Q: The target is an anti-sigma factor antagonist from Oceanospirillales.

Target sequence: MALELYLEEYHELAVITLEGALLASNADYLQNAVTLLLEDGYSRIVIDCEDLISMNSDGLAVLSDLVRELSSRESEGRLVLCNVSTRIRGLIHLSGLDQFLETVSGKNHAIDRVMH

Starting minibinder: MEEYEKLKKEREELRQKLLEYRDILRDAYDNPDLSEEEREEIEELKQAKRKVFIAYLEVRIAENKVLEEIKANQ

Computed backbone of the complex, before any changes:
Amino acid sequence: MALELYLEEYHELAVITLEGALLASNADYLQNAVTLLLEDGYSRIVIDCEDLISMNSDGLAVLSDLVRELSSRESEGRLVLCNVSTRIRGLIHLSGLDQFLETVSGKNHAIDRVMH
Amino acid sequence: MEEYEKLKKEREELRQKLLEYRDILRDAYDNPDLSEEEREEIEELKQAKRKVFIAYLEVRIAENKVLEEIKANQ
């Protein structure tokens, strides 16, 4: 199963919608996308996982790297996930990443959180 | 290697296109008085930018893989 990425842009806000599976073979895809958006001045990133069917440990590692990158910036960079399935939330919790990675129930809620 | 330099040039060209799209879209976002026709044109531009954005990511990933192969051979 491949990973597809859909982008929506609103001033300093970017919403990335993921479809498929986040695996070692495509984890660079998401990491490079977020890095490019940060370089272009998008300080507010929402990742919408409604159509994200699965994720493995390499996908989790990418999320951890992204959180670390954003937390080390002097800018007001924010990253929030939404529509995360129960299974994927469990993976995030078991890894301890949930202490640093904010997840919320819906896309509009996530947009509100990164903007405020 | 020549493959690396070709991918780097393509990445740089796609990057320039992305910056042009970004500037046009940011100007549009700051204009509250866009007509319905102008809003439709902006949506088409967003879709065009998305395609270039994906192409840039694919080229960047291919470039990085070639660079890693070069480093592994040193």

All structures and binding outcomes here are predictions, with no measured affinities behind them.

What does p.Lys49Tyr do in the binder's second helix?

A: Computed binding goes up, and this mutant becomes the parent. Lys49 lies against the target's Glu9 and forms a salt bridge with it. Tyrosine gives up that bridge but packs on both Glu9 and Leu7, so its ring may cover this strand better. Nearby, binder Arg22 trades its salt bridge with target Asp40 for a backbone hydrogen bond, and binder Arg26 gains one to target His11.

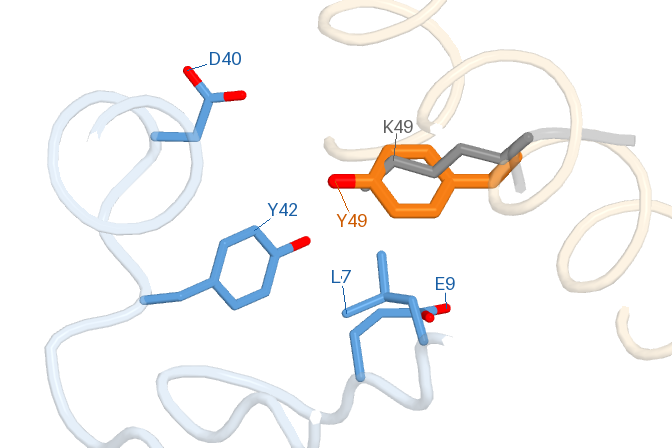
The p.Lys49Tyr site with target Leu7, Glu9, Asp40 and Tyr42, showing the old side chain in gray, the new in orange and target residues in blue. Dashes in these pictures mark polar contacts in a single prediction; the description keeps to bonds found in a majority of the models.

Q: What about p.Arg60Phe, further along that helix?

A: The mutant is expected to be a much weaker binder, with no reliable placement on the target. Arg60 hydrogen-bonds to the target's Asn32. Phenylalanine cannot do that, and its rigid ring may suit this polar spot poorly.

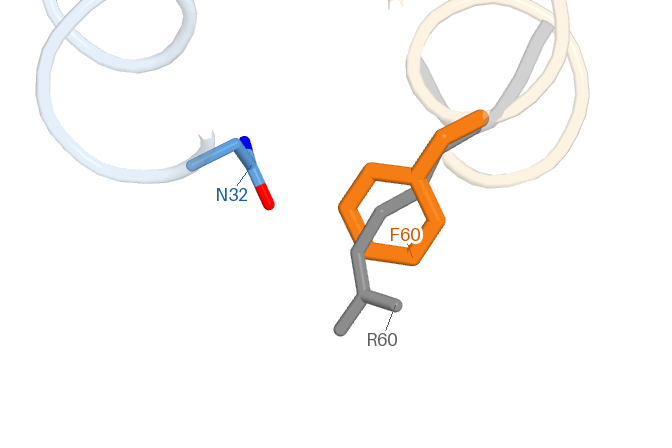
The p.Arg60Phe mutation overlaid on the parent's pose, beside target Asn32.

Q: How does p.Arg26Leu fare in the first helix?

A: It is far inferior by the score, and how it docks is uncertain. Arg26 hydrogen-bonds to the backbone of target His11 and Asp40 while resting on Tyr42. Leucine is shorter and has no polar tip, so it presumably cannot link these parts of the target.

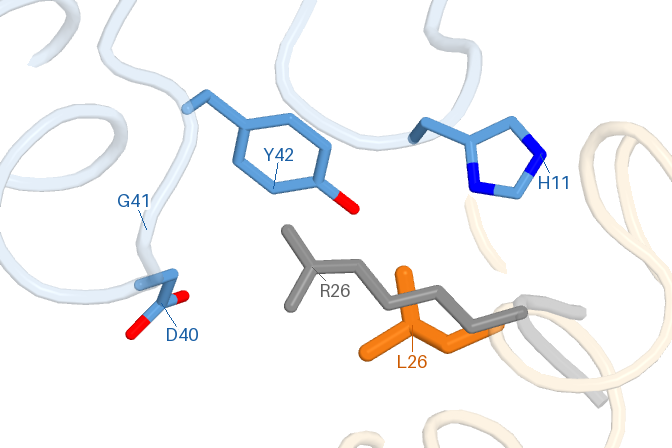
The p.Arg26Leu mutation overlaid on the parent's pose, with target His11, Asp40, Gly41 and Tyr42.

Q: And p.Phe53Tyr, which adds a hydroxyl?

A: Computed binding falls sharply. Phe53 sits among the target's Leu7, Ala33, Leu36 and Leu37, a hydrophobic patch between strand and helix. The mutant docks differently, with Tyr53 against target Ala61 and Ser64 and hydrogen-bonded to the serine. The original patch probably has no room or partner for a hydroxyl.

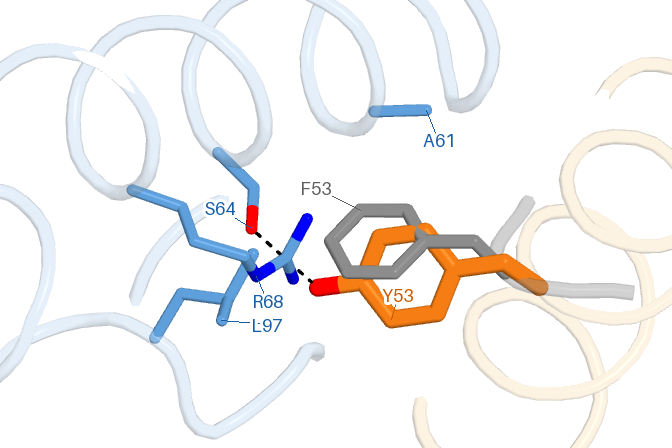
The p.Phe53Tyr site with the parent overlaid on the mutant's pose, showing target Ala61, Ser64, Arg68 and Leu97.

Q: What happens with p.Phe53Asp?

A: This too is expected to bind much more weakly, and no convincing complex emerges. Aspartate removes the ring and would put a charge among the target's leucines, where shedding water is costly. Both mutants suggest that this position needs nonpolar bulk.

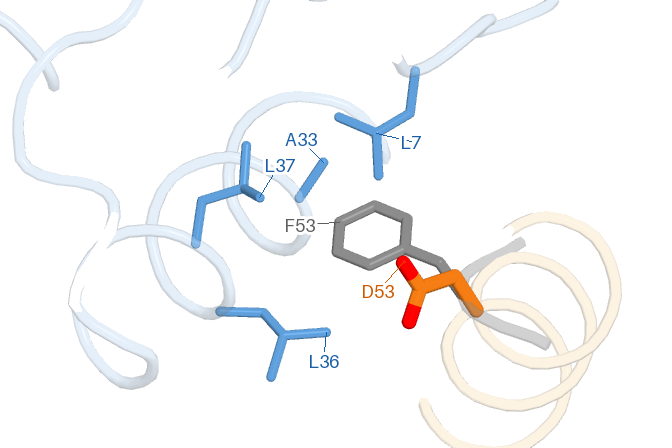
The p.Phe53Asp mutation overlaid on the parent's pose, with target Leu7, Ala33, Leu36 and Leu37.

Q: One helical turn on, what does p.Leu57Arg do?

A: Computed binding drops steeply, leaving the binder's position in doubt. Leu57 nestles against Tyr29, Asn32 and Ala33 of the target helix. A long, charged side chain is probably hard to accommodate on that close-fitting surface.

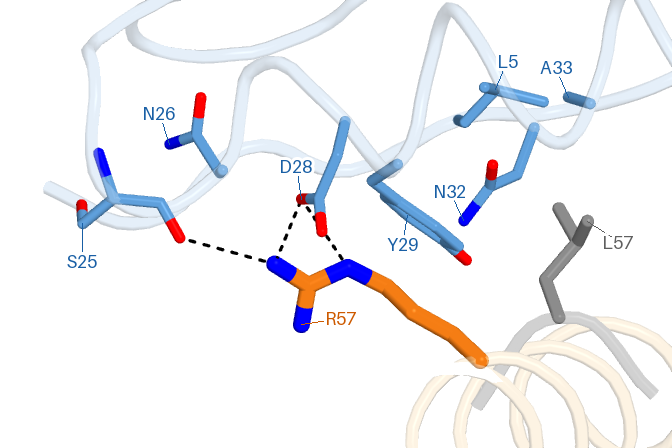
The p.Leu57Arg site with target Leu5, Ser25, Asn26, Asp28, Tyr29, Asn32 and Ala33.

Q: What about p.Leu25Arg in the first helix?

A: By the score it is far inferior, with no dependable docking. Leu25 only grazes the target's Glu9, so lost contacts do not explain this. Arginine might be expected to pair with that glutamate, but the leucine may matter more for holding the binder's helices together.

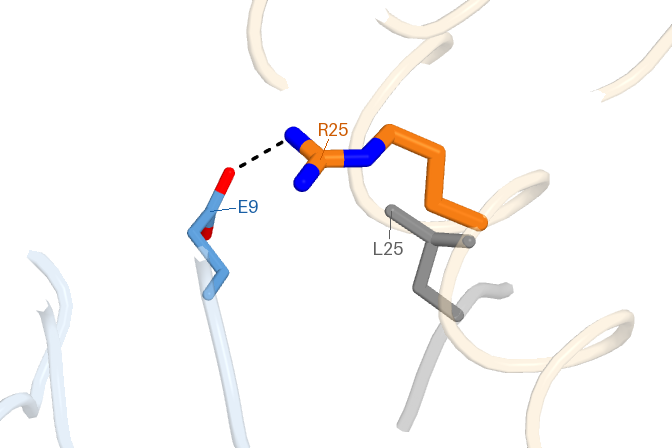
The p.Leu25Arg site beside target Glu9.

Q: How does the binder respond to p.Tyr29Leu?

A: It is expected to be a far weaker binder and finds no clear placement. The binder's Tyr29 hydrogen-bonds to the backbone and side chain of target Glu9 and packs on loop residues Tyr10 and His11. Leucine offers neither the hydroxyl nor the flat ring, and either could matter.

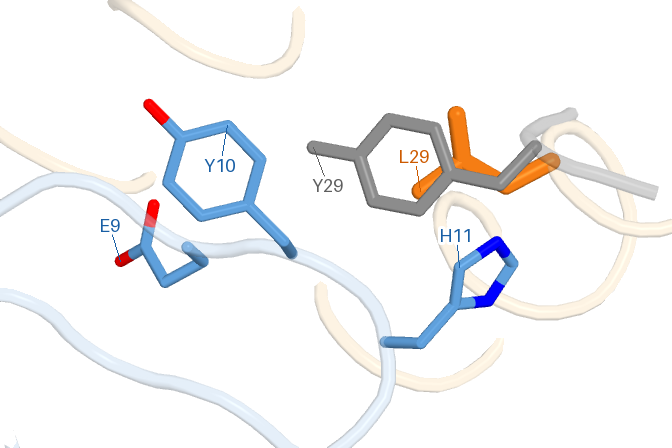
The binder's p.Tyr29Leu site with target Glu9, Tyr10 and His11.

Q: And p.Tyr29Pro at the same position?

A: Computed binding goes down a long way. Proline makes no lasting contact with the target. Binder Arg26 also loses its hold on target His11 and Tyr42, and binder Arg60 its hydrogen bond to target Asn32. Besides removing tyrosine's ring and hydroxyl, proline may distort the helix.

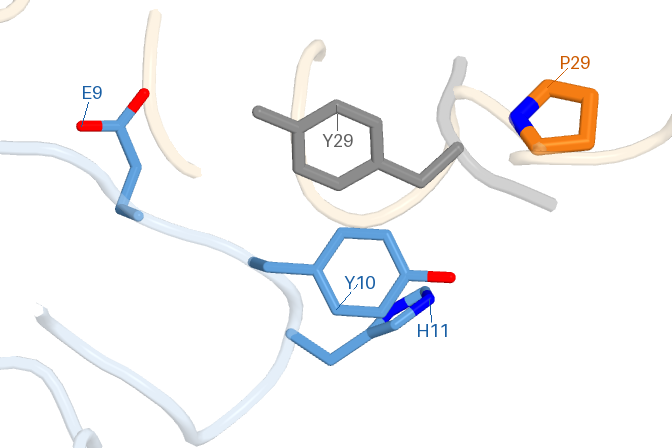
The binder's p.Tyr29Pro site with target Glu9, Tyr10 and His11.

Q: What comes of p.Tyr56Leu in the second helix?

A: The mutant is much inferior by the score. Leucine still touches the target's Leu36, as tyrosine does, and binder Leu57 and Arg60 join it there. However, binder Arg22 and Arg26 come off target Tyr42, and binder Tyr29 loses its bond to the backbone of target Glu9. The larger ring may help set the angle at which both helices meet the target.

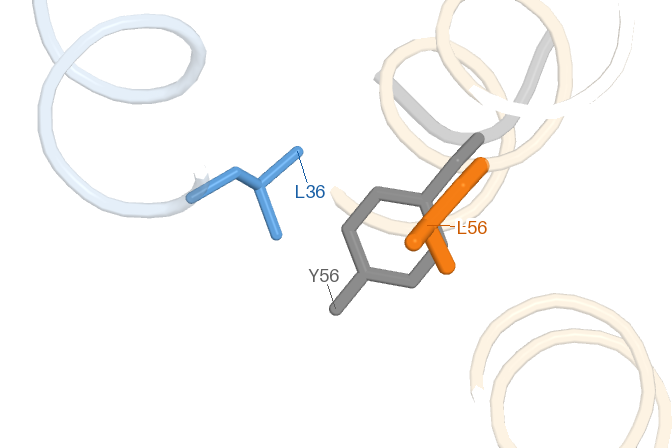
The p.Tyr56Leu site beside target Leu36.

Q: What does p.Arg15Gln do in the first helix?

A: Computed binding goes down markedly. Arg15 packs on the target's Leu36 and forms a salt bridge with Asp40, whereas glutamine keeps no consistent contact. Binder Tyr49 picks up target Tyr42, but binder Arg60 loses its bond to target Asn32. Leaving this end of the target helix less well held is a plausible cause.

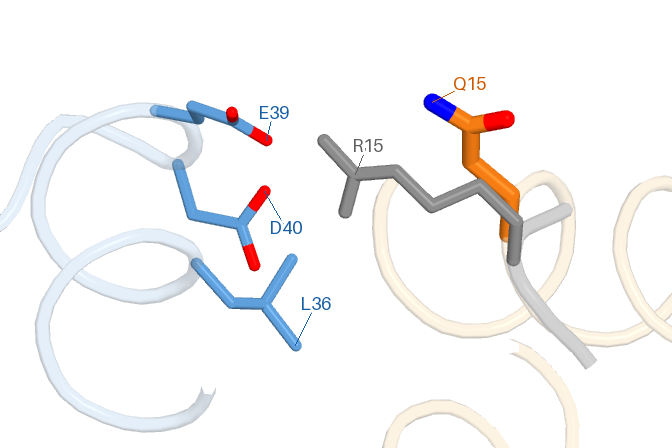
The p.Arg15Gln site with target Leu36, Glu39 and Asp40.

Q: How about p.Arg22Tyr?

A: A much weaker binder is expected, with no well-defined complex. Arg22 hydrogen-bonds to the backbone of target Asp40 and lies against Tyr42. A stiff, neutral ring may be unable to follow arginine's path across this acidic area.

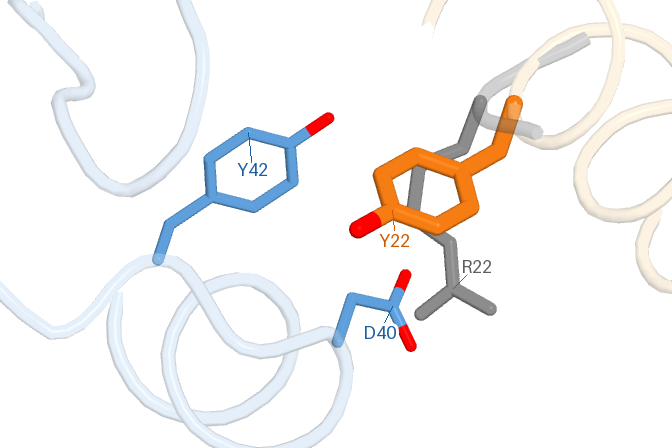
The p.Arg22Tyr mutation overlaid on the parent's pose, with target Asp40 and Tyr42.

Q: What follows from p.Tyr49Trp?

A: Computed binding falls far below the parent's, and the docking becomes unreliable. Tyr49 packs on the target's Leu7 and Glu9. Tryptophan is also aromatic, but its wider double ring may not fit against the strand.

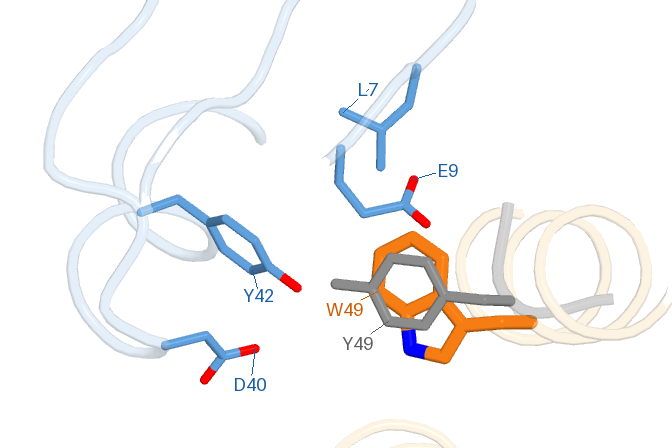
The p.Tyr49Trp mutation overlaid on the parent's pose, with target Leu7, Glu9, Asp40 and Tyr42.

Q: And tryptophan two turns along, p.Leu57Trp?

A: It is far inferior by the score and has no trustworthy placement. Like arginine, tryptophan is much larger than the leucine that fits against target Tyr29, Asn32 and Ala33. Limited space would account for both results.

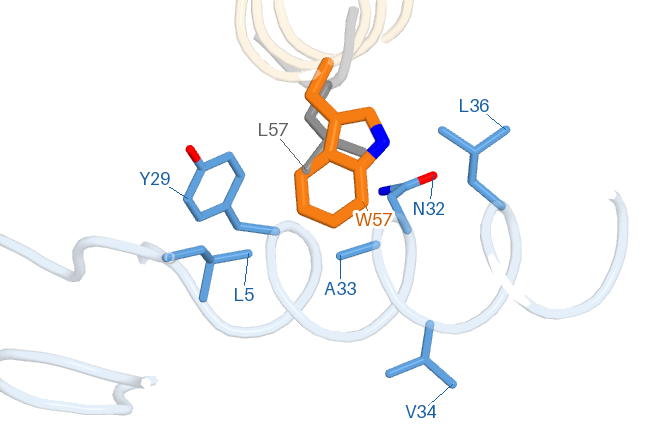
The p.Leu57Trp mutation overlaid on the parent's pose, with target Leu5, Tyr29, Asn32, Ala33, Val34 and Leu36.

Q: What does p.Arg50Trp do in the second helix?

A: Computed binding declines steeply. Arg50 hydrogen-bonds to the backbone of target Leu7, packs on Leu7 and Glu8, and forms a salt bridge with Glu9. Tryptophan lies along Leu5, Tyr6 and Leu7 without those polar links, and binder Arg60 lets go of target Asn32. Packing alone seems insufficient on this strand.

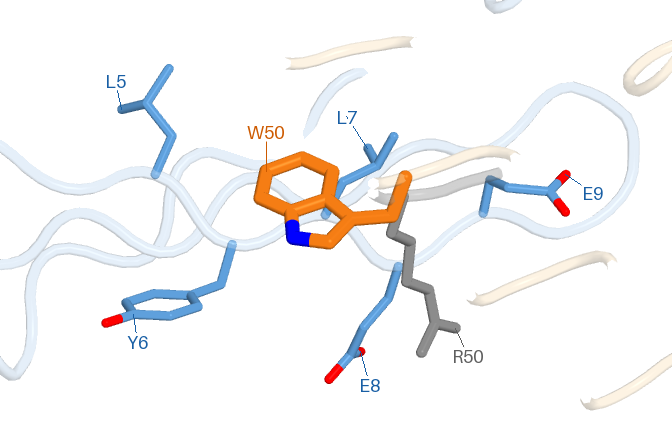
The p.Arg50Trp site with target Leu5 through Glu9.

Q: What about p.Arg50His?

A: This mutant is expected to bind far more weakly. Histidine touches only the target's Tyr6 and makes no hydrogen bond to the strand. Binder Arg26, Tyr49 and Arg60 also lose contacts, with target Tyr42, Leu7 and Asn32 respectively. The short ring, though polar, may be badly placed to reach the backbone.

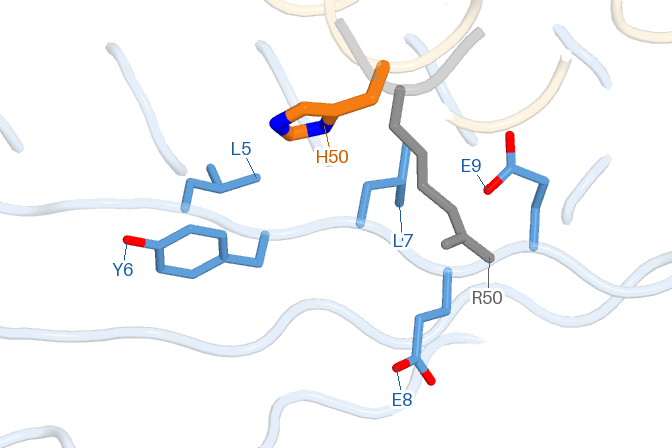
The p.Arg50His site with target Leu5 through Glu9.

Q: And p.Arg50Gln?

A: It is superior by the score and becomes the parent, keeping Tyr49. Glutamine packs on target Tyr6 and hydrogen-bonds to the backbone of Leu5. Arginine and glutamine both bond to the strand's backbone, while the two rings do not, suggesting that this matters more than the salt bridge. The first helix's contacts also shift, with binder Arg22 moving onto target Glu9 and binder Arg26 packing on target Tyr10 and His11, which may contribute to the gain.

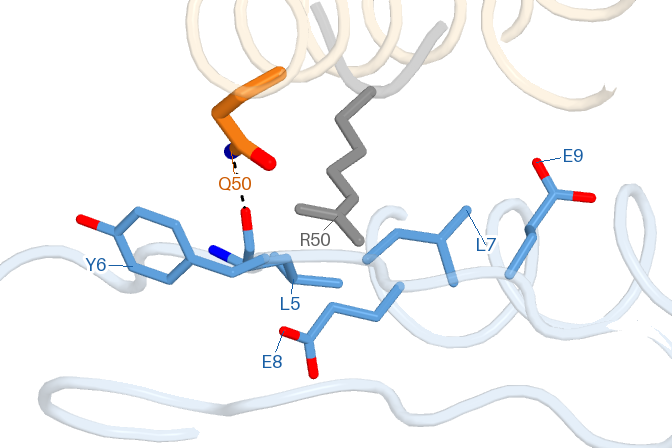
The p.Arg50Gln site with target Leu5 through Glu9.

Q: How does p.Tyr56Ile fare on this parent?

A: Computed binding is greatly reduced. Isoleucine keeps the contact with target Leu36, but distant contacts rearrange. Binder Arg26 leaves target Tyr10 and gains a salt bridge with Glu9, while binder Asp27 and Tyr49 lose hydrogen bonds to target His11 and Glu9 respectively. As with leucine, merely touching Leu36 appears not to replace what tyrosine does.

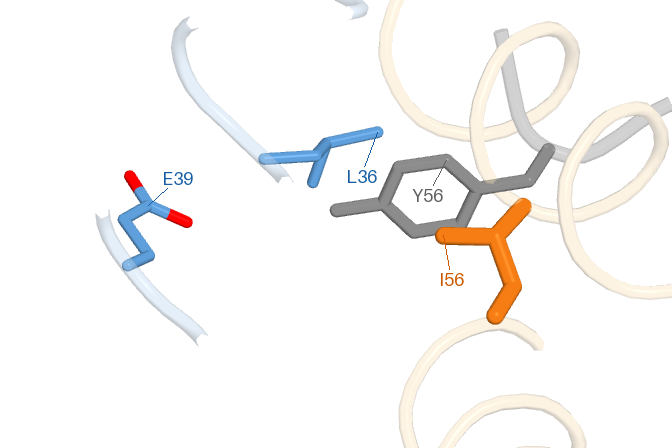
The p.Tyr56Ile site with target Leu36 and Glu39.

Q: What does p.Arg15His do?

A: The mutant is expected to be a stronger binder, and the mutation is kept. In the parent, Arg15 forms a salt bridge with target Asp40. Histidine hydrogen-bonds to Asp40 instead and packs on Leu36. Binder Arg22 gains salt bridges with target Glu9 and Asp40, although binder Arg60 loses its bond to target Asn32. Unlike glutamine on the earlier parent, histidine stays engaged, so contact here seems to matter more than a full positive charge.

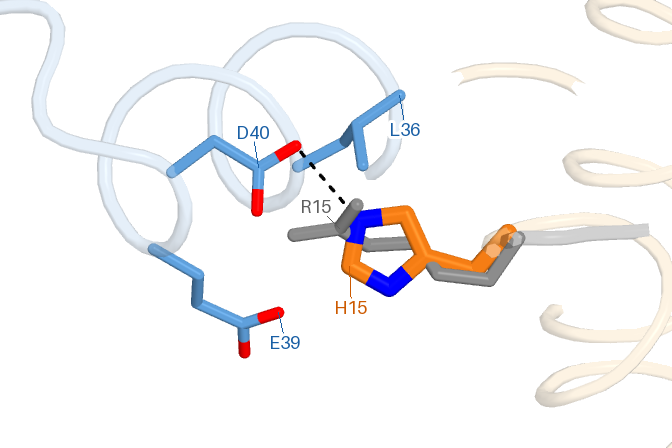
The p.Arg15His site with target Leu36, Glu39 and Asp40.

Q: Which design is best overall?

A: The one combining p.Arg15His, p.Lys49Tyr and p.Arg50Gln. It is far superior to the starting binder by the score, and its interface is predicted with confidence.

Final sequence: MEEYEKLKKEREELHQKLLEYRDILRDAYDNPDLSEEEREEIEELKQAYQKVFIAYLEVRIAENKVLEEIKANQ

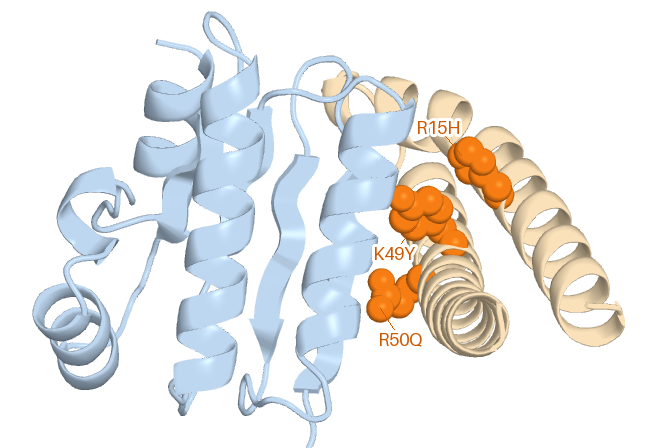
The final complex, with the target in pale blue, the binder in pale orange and the side chains that differ from the start as orange spheres.

Q: What does this target want from a binder?

A: The predictions favor a closely fitted hydrophobic center. Binder Phe53 sits between the target's strand and helix, Leu57 fits against the target's Tyr29, Asn32 and Ala33, and Tyr56 covers target Leu36. Along the strand, they favor tyrosine at binder position 49 against target Leu7 and Glu9, and a flexible side chain at 50 that bonds to the backbone, with glutamine the best tried.

Around that center, they favor polar side chains that reach their partners. Binder His15 and Arg22 engage target Asp40, with Arg22 also pairing with Glu9. Binder Arg26 and Tyr29 meet the target's loop around Tyr10, and binder Arg60 lies by target Asn32 and Glu39.

The changes to avoid, by these predictions, are a hydroxyl or charge at binder position 53, extra bulk at 57, tryptophan at 49, rings at 50, glutamine at 15 and smaller aliphatic residues at 56. They also argue against leucine or proline at 29, hydrophobic or aromatic replacements for the arginines at 22, 26 and 60, and arginine in place of Leu25, even though that leucine hardly meets the target.